The target was a carrier domain-containing protein from Actinomycetes. Carrier domains shuttle intermediates of biosynthesis on a flexible arm attached to a conserved serine.

Target sequence: MDATTANDLSSKVLATVITAVQRVYSGEVDENLDLIAAGFDSLSSMELTTILEQELGVDCTLADIFDTTSLVELADLLVQRINEAGNR

The binder was a nanobody, numbered here sequentially along the chain shown rather than by an antibody scheme.

Starting design: QVQLQESGGGSVQPGGSLTLSCAASGYGLRILVMGWFRQAPGKENEGVAAIDFPINIPTYADSVKGRFTISRDNAKDTVYLRMNSLKPEDTAIYYCASINEDRDTGRQHRYWGQGTQVTVSS

All structures here were modelled, and every effect on binding is the verdict of a computed interface score; nothing was measured at the bench.

The starting design sat over a patch made of target helices and the loop around C60 and T61. At its middle, V33 in CDR1 and I99 in CDR3 both rested against the target's M46 and L62. A50 in CDR2 lay on S42 and L43, and nearby T59 touched D41 and hydrogen-bonded to the backbone of L43. On the CDR3 side, Q108 lay against T61 and hydrogen-bonded to the backbone of L62 and A63, while R110 paired with the acidic E53 and hydrogen-bonded to T49 and T50. The framework helped too: F37 covered M46 and E47, E44 formed a salt bridge with R23, the backbone of G47 hydrogen-bonded to E47, and W112 leaned on T50.

## Variant 1: T59F/R110K

This variant joined a CDR2 swap, T59F, to a CDR3 swap, R110K. The pair was predicted to strengthen binding and became the parent sequence. T59 had touched the target's D41 and hydrogen-bonded to the backbone of L43. F59 gave up that bond but lay across both D41 and S42. K110 kept the salt bridge with E53 and the hydrogen bond to T49, lost the one to T50, and gained one to the backbone of C60. The larger aromatic surface at 59 may have helped, but the two swaps came together and the gain cannot be divided between them.

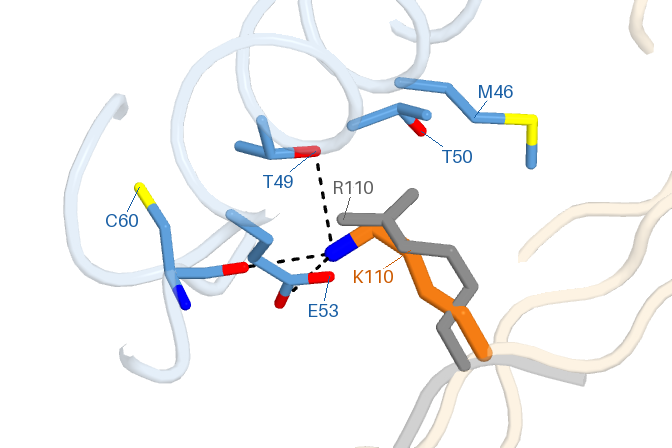
Close-up of R110K with the target's M46, T49, T50, E53 and C60; the old side chain is gray, the new one orange and the target blue. Throughout, dashed lines are the polar contacts of just the one model drawn; only those that persist from model to model count as bonds in the text.

## Variant 2: R107K

R107, in CDR3, was swapped for lysine, which keeps the positive charge. The prediction was neutral, so the parent sequence stood. R107 had made only a glancing contact with the target's D59, and K107 made no lasting contact at all. With so little there to begin with, there was probably little to lose.

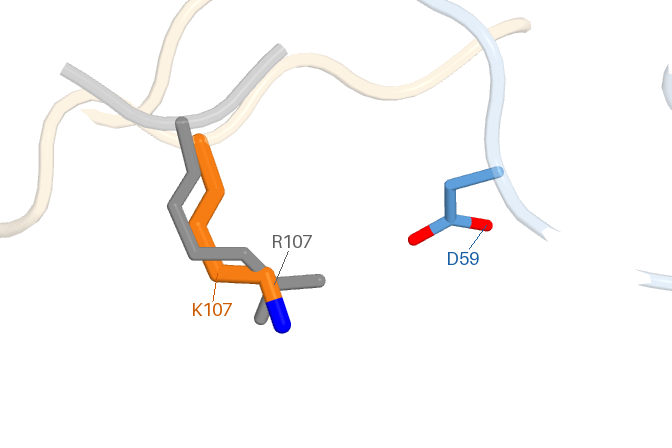
Close-up of R107K with the target's D59.

## Variant 3: I99V

I99, in the middle of CDR3, was trimmed to valine. The modelled interaction was essentially unchanged, and the parent sequence was kept. Both side chains rested on the target's M46 and L62. Valine is slightly smaller but just as nonpolar, which probably explains why it served about equally well in this greasy spot.

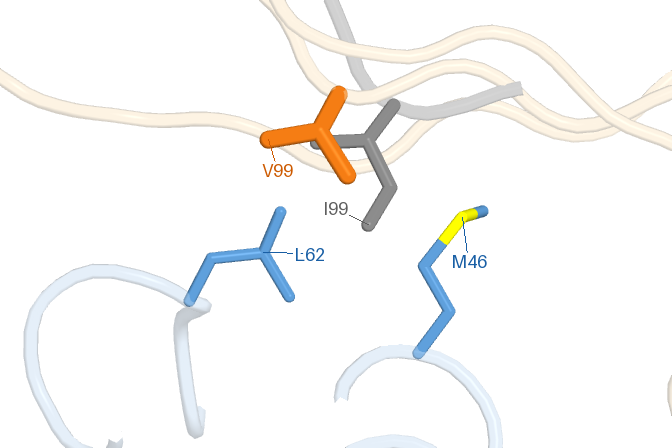
Close-up of I99V with the target's M46 and L62.

## Variant 4: V33N

V33, in CDR1, was swapped for asparagine, similar in size but polar. The variant came out far behind in the prediction and was dropped. In the parent sequence V33 sat firmly against the target's S42 and M46; N33 only grazed S42, M46 and L62. Elsewhere, K110 lost its hydrogen bond to the backbone of C60. A likely reason is that a polar amide is poorly suited to a place beside the nonpolar M46 and L62.

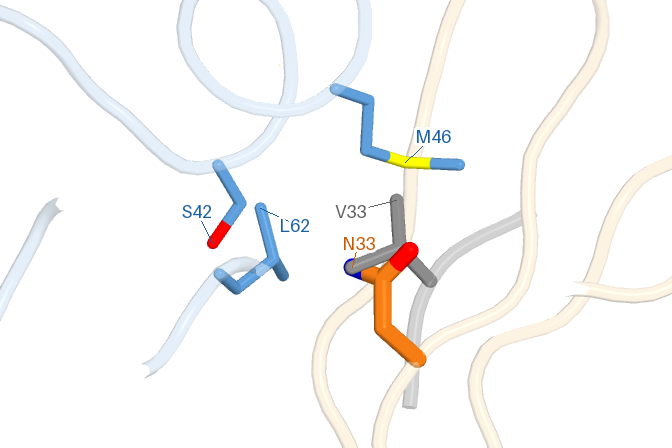
Close-up of V33N with the target's S42, M46 and L62.

## Variant 5: R107S

Position 107 was changed again, this time to serine, which is short and uncharged. The predicted effect was again neutral, and the parent sequence did not change. The faint touch between R107 and the target's D59 disappeared, and S107 put nothing steady in its place. Taken with R107K, this suggests that neither the length nor the charge of this side chain counted for much in the model.

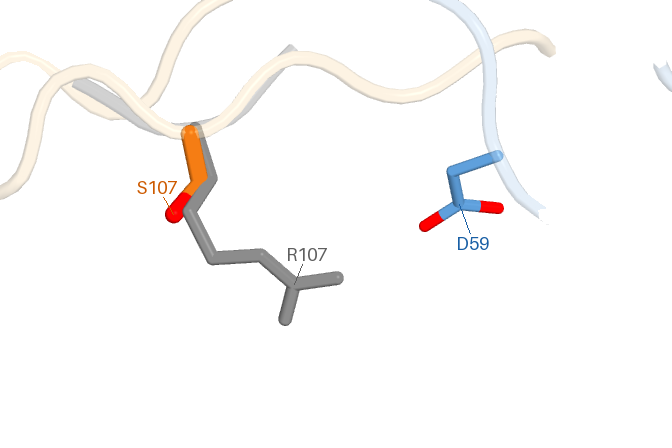
Close-up of R107S with the target's D59.

## Variant 6: I99F/Q108S

Two CDR3 swaps were made together: I99F, which adds an aromatic ring, and Q108S, which shortens a polar side chain. The variant was predicted to weaken binding, and the parent sequence was retained. I99 had covered the target's M46 and L62, whereas F99 shifted to T61 and L62 and left M46. Q108 had lain on T61 and hydrogen-bonded to the backbone of L62; S108 merely brushed T61. Serine may be too short to replace glutamine here, but the loss belongs to the pair.

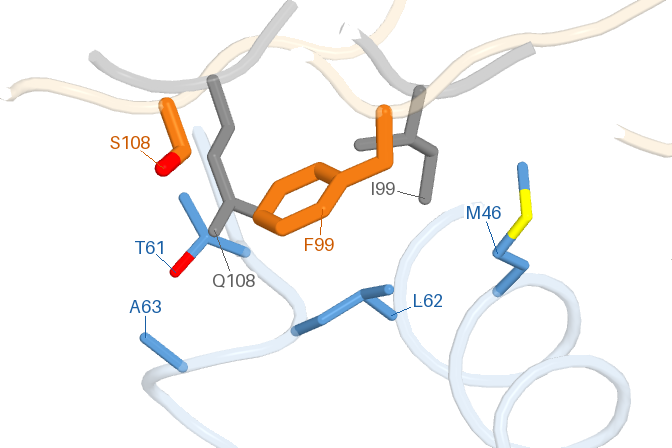
Close-up of I99F and Q108S with the target's M46, T61, L62 and A63.

## Variant 7: V33H

V33 was next swapped for histidine, a larger and more polar side chain. This was predicted to be strongly deleterious, and the swap was not carried forward. V33 had been in contact with the target's S42 and M46. For H33 the model gave no dependable placement, so its contacts cannot be read. Like asparagine, histidine is more polar than valine, which may be the common fault at this nonpolar site.

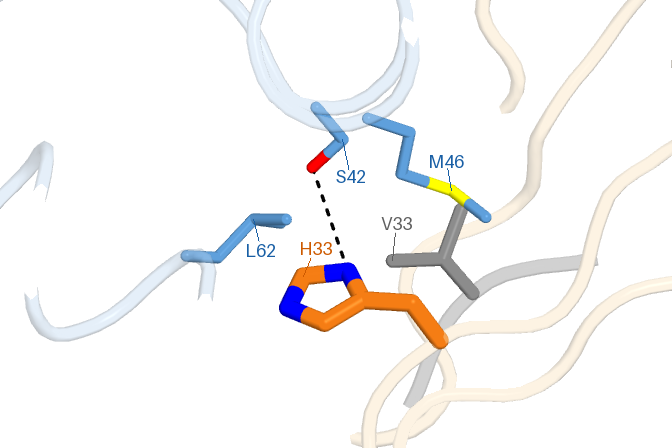
Close-up of V33H with the target's S42, M46 and L62.

## Variant 8: Q108I

Here Q108 in CDR3 became isoleucine, exchanging a polar side chain for a purely nonpolar one. A large loss was predicted, and the parent sequence stayed in place. Q108 had touched the target's T61 and hydrogen-bonded to the backbone of L62. The pose of I108 was too uncertain to interpret, but isoleucine's side chain cannot form hydrogen bonds, and that is a probable part of the cost.

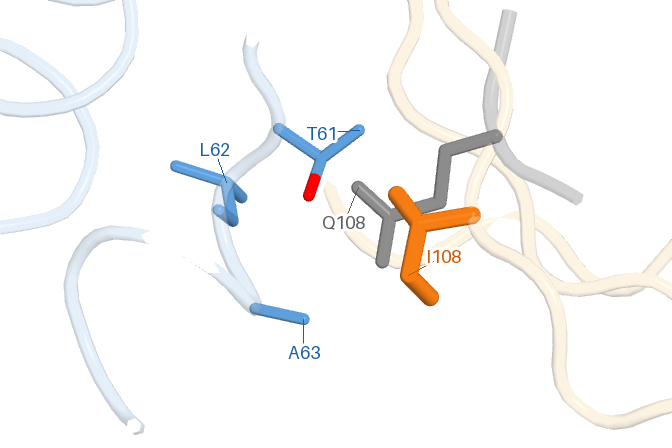
Close-up of Q108I with the target's T61, L62 and A63.

## Variant 9: D52R

D52, in CDR2, was swapped for arginine, which reverses the charge and lengthens the side chain. The modelled interaction got weaker, and the swap was left out. D52 had hydrogen-bonded to the target's S42. R52 had only slight contact with S42 and F66. Losing that hydrogen bond probably accounts for some of the drop.

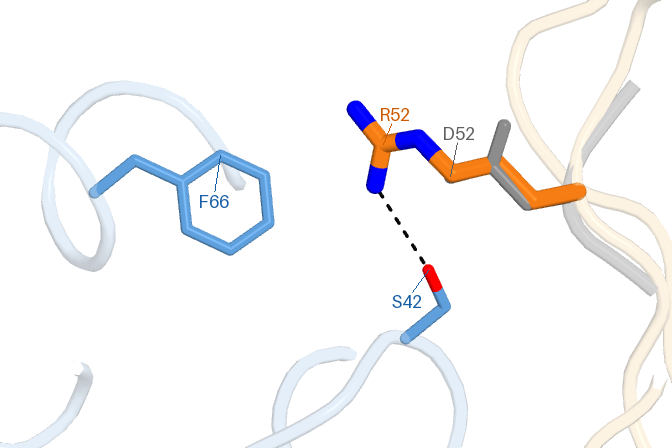
Close-up of D52R with the target's S42 and F66.

## Variant 10: F53W/F59T

Both swaps fell in CDR2: F53W exchanged one aromatic for another, and F59T restored the starting residue at 59. The variant came out behind in the prediction, so F59 remained in the parent sequence. Neither F53 nor W53 held any steady contact with the target. F59 had covered the target's D41 and S42; T59 kept D41, lost S42 and regained the hydrogen bond to the backbone of L43. The smaller surface at 59 is the likelier source of the loss, though F53W was not tested alone.

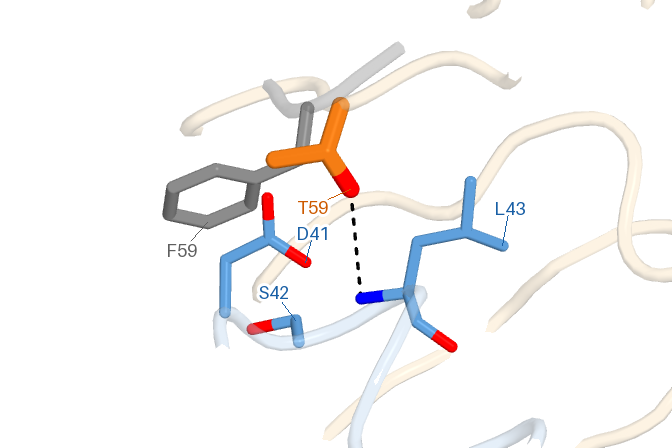
Close-up of F59T with the target's D41, S42 and L43.

## Variant 11: F59I/K110R

This variant combined F59I in CDR2 with K110R in CDR3, the latter restoring the starting arginine. Binding was predicted to weaken, and neither swap was kept. I59 still lay on the target's D41 and S42 and even reached L43. R110 kept the salt bridge with E53 and the hydrogen bonds to T49 and the backbone of C60, and added one to T50, but no longer pressed against E53. The listed contacts look almost as good as before, so they do not explain the result.

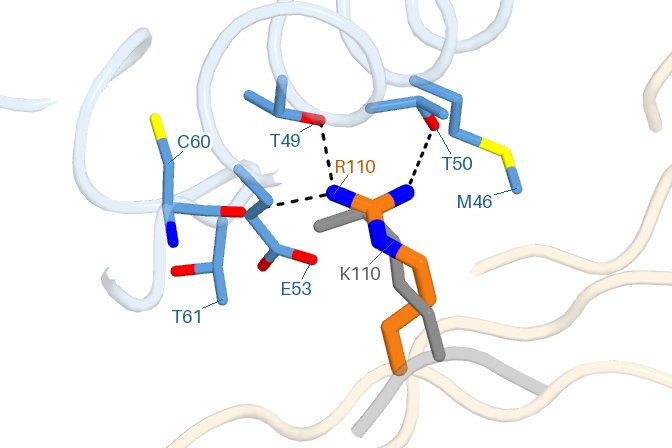
Close-up of K110R with the target's M46, T49, T50, E53, C60 and T61.

## Variant 12: A50L

A50, in CDR2, was swapped for the larger leucine. The variant came out ahead in the prediction, and L50 was carried forward in a new parent sequence. A50 had rested on the target's L43 alone, while L50 covered S42, L43 and M46. Around it, F37 gained contact with L43 and K110 with M46; V33 let go of M46, and Q108 lost its hydrogen bond to the backbone of L62. The wider nonpolar cover from leucine probably outweighed those losses.

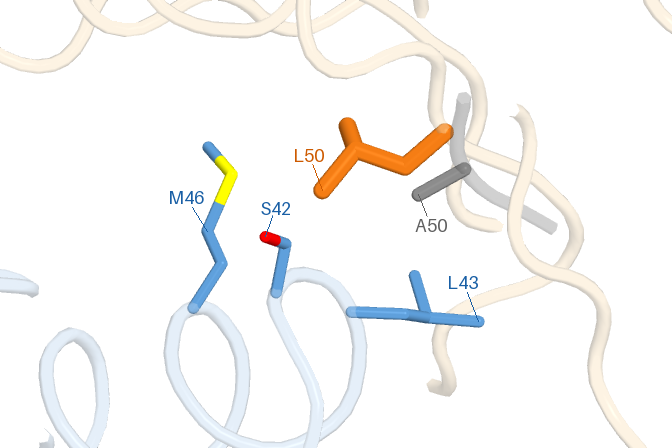
Close-up of A50L with the target's S42, L43 and M46.

## Variant 13: F59K

F59 was swapped for lysine, which replaces an aromatic ring with a flexible, positively charged chain. The prediction was a severe loss, and the parent sequence was unchanged. F59 had lain on the target's D41 and S42. K59 had no reliable modelled position. Lysine's charge might have been expected to suit the acidic D41, but any such attraction evidently did not make up for the missing ring in the model.

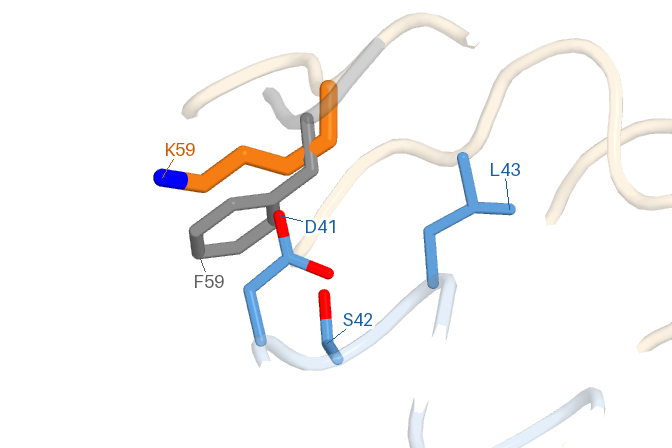
Close-up of F59K with the target's D41, S42 and L43.

## Variant 14: F59V/A97Y

F59V in CDR2 was paired with A97Y in CDR3, one swap removing bulk and the other adding it. Together they were predicted to be highly deleterious, and both were dropped. F59 had covered the target's D41 and S42, and A97 had only skimmed M46. Neither V59 nor Y97 was placed with any certainty. Valine offers less surface than phenylalanine, and tyrosine may have crowded its surroundings, but the variant cannot show which swap did the harm.

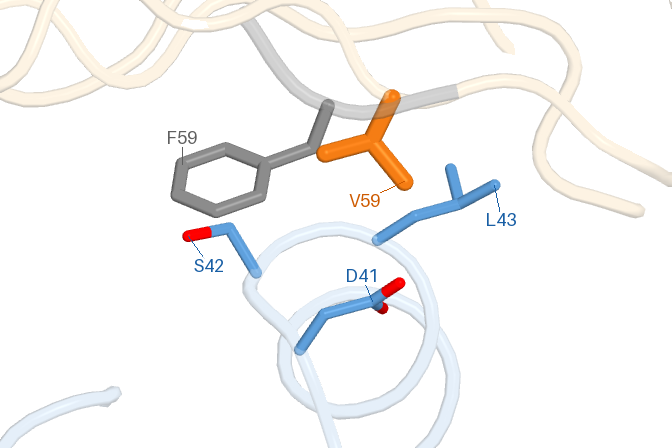
Close-up of F59V with the target's D41, S42 and L43.

## Variant 15: S98R/I99L

Two neighbours in CDR3 changed at once: S98R brought in a long, charged side chain, and I99L kept the size and nonpolar character of isoleucine but changed its shape. The modelled interaction weakened, and the parent sequence held. S98 had lightly touched the target's M46, while R98 found no lasting partner. I99 had covered M46 and L62; L99 kept only L62. F37 also lost its contact with L43. Weaker cover of M46 is a plausible cause, with the blame shared between the swaps.

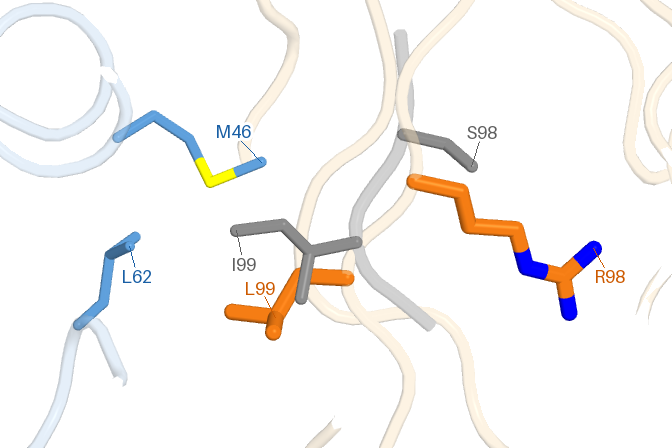
Close-up of I99L and S98R with the target's M46 and L62.

## Variant 16: Q108E

Q108 was swapped for glutamate, close in size but negatively charged. This was predicted to be beneficial, and E108 joined the parent sequence. Q108 had by then been touching only the target's T61. E108 lay on T61 and L62 and hydrogen-bonded to the backbone of both L62 and A63, while K110 lost its contact with M46. The recovered hydrogen bonds are the likeliest reason for the gain.

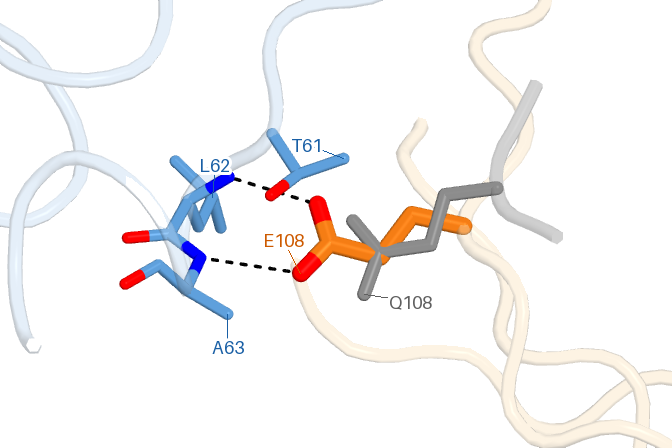
Close-up of Q108E with the target's T61, L62 and A63.

## Variant 17: L50W/F59L

Two CDR2 swaps were combined: L50W, which put a bulky aromatic at 50, and F59L, which took the aromatic away from 59. The variant fell far behind in the prediction and was set aside. L50 had covered the target's S42, L43 and M46, and F59 had covered D41 and S42. The model was unsure where either new side chain went. Tryptophan may be too large for the space that leucine filled, but the swaps were not separated.

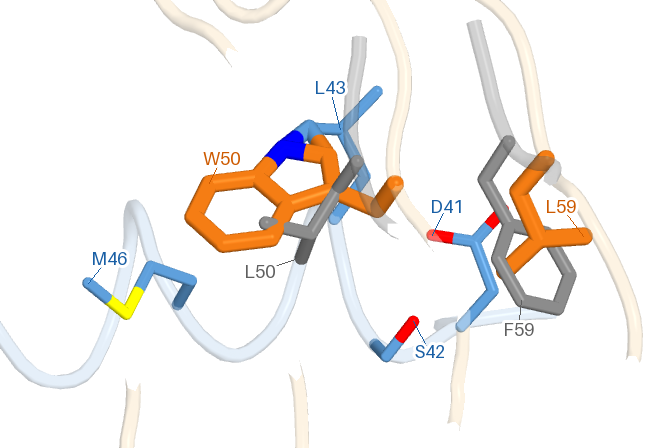
Close-up of L50W and F59L with the target's D41, S42, L43 and M46.

## Variant 18: L50M/I99V

L50M in CDR2 was joined to I99V in CDR3, both exchanges between nonpolar side chains. The prediction was neutral, and the parent sequence stayed as it was. M50 touched the same target residues as L50: S42, L43 and M46. V99 likewise kept M46 and L62. K110 regained contact with M46, while F37 lost L43. Similar size and greasiness at both positions probably explain the even result.

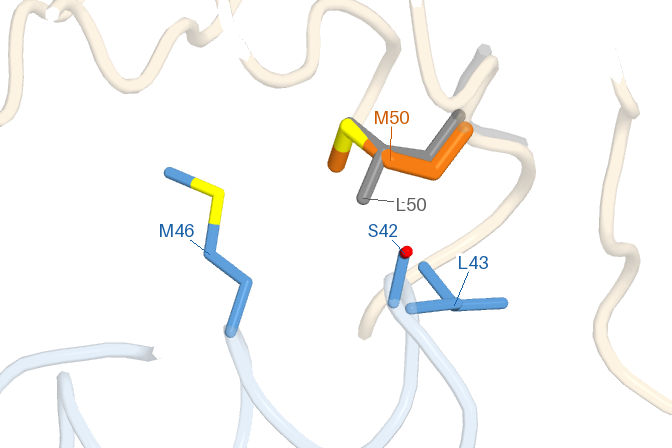
Close-up of L50M with the target's S42, L43 and M46.

## The final design

The best design overall was the parent sequence left by Q108E. It carried A50L, T59F, Q108E and R110K, and was predicted to bind far more strongly than the starting design, with a confidently modelled interface.

Final design: QVQLQESGGGSVQPGGSLTLSCAASGYGLRILVMGWFRQAPGKENEGVALIDFPINIPFYADSVKGRFTISRDNAKDTVYLRMNSLKPEDTAIYYCASINEDRDTGREHKYWGQGTQVTVSS

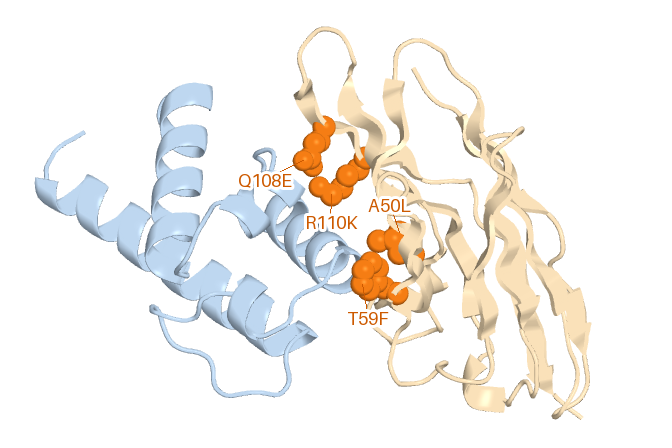
The whole final complex, with the target in pale blue, the binder in pale orange and the side chains that differ from the start as orange spheres.

## What this target wants from a binder

The predictions favor a nonpolar centre over the target's L43, M46 and L62. Position 33 wants valine, since polar asparagine and histidine both brought large predicted losses. Position 50 favors a medium-sized nonpolar side chain: leucine improved on alanine, and methionine looked equivalent when paired with I99V. Tryptophan is a doubtful choice, having failed only alongside F59L. Position 99 accepts isoleucine or valine, while phenylalanine and leucine each appeared in weaker pairs.

Beside the target's D41 and S42, phenylalanine is the favored residue at 59. Lysine failed there by itself, and threonine, isoleucine, valine and leucine all came with losses, though always in company with another swap.

The edges call for polar groups. Position 108 should hydrogen-bond to the backbone of L62 and A63, and glutamate was favored over glutamine; isoleucine is best avoided, and serine looked poor within a pair. Position 110 needs a positive charge for E53, but lysine and arginine were never compared in isolation. D52 is worth keeping for its hydrogen bond to S42, given the loss with arginine. Position 107 appears free to vary. The framework contacts from F37, E44, G47 and W112 were never altered directly, so keeping them is the cautious choice rather than a tested lesson.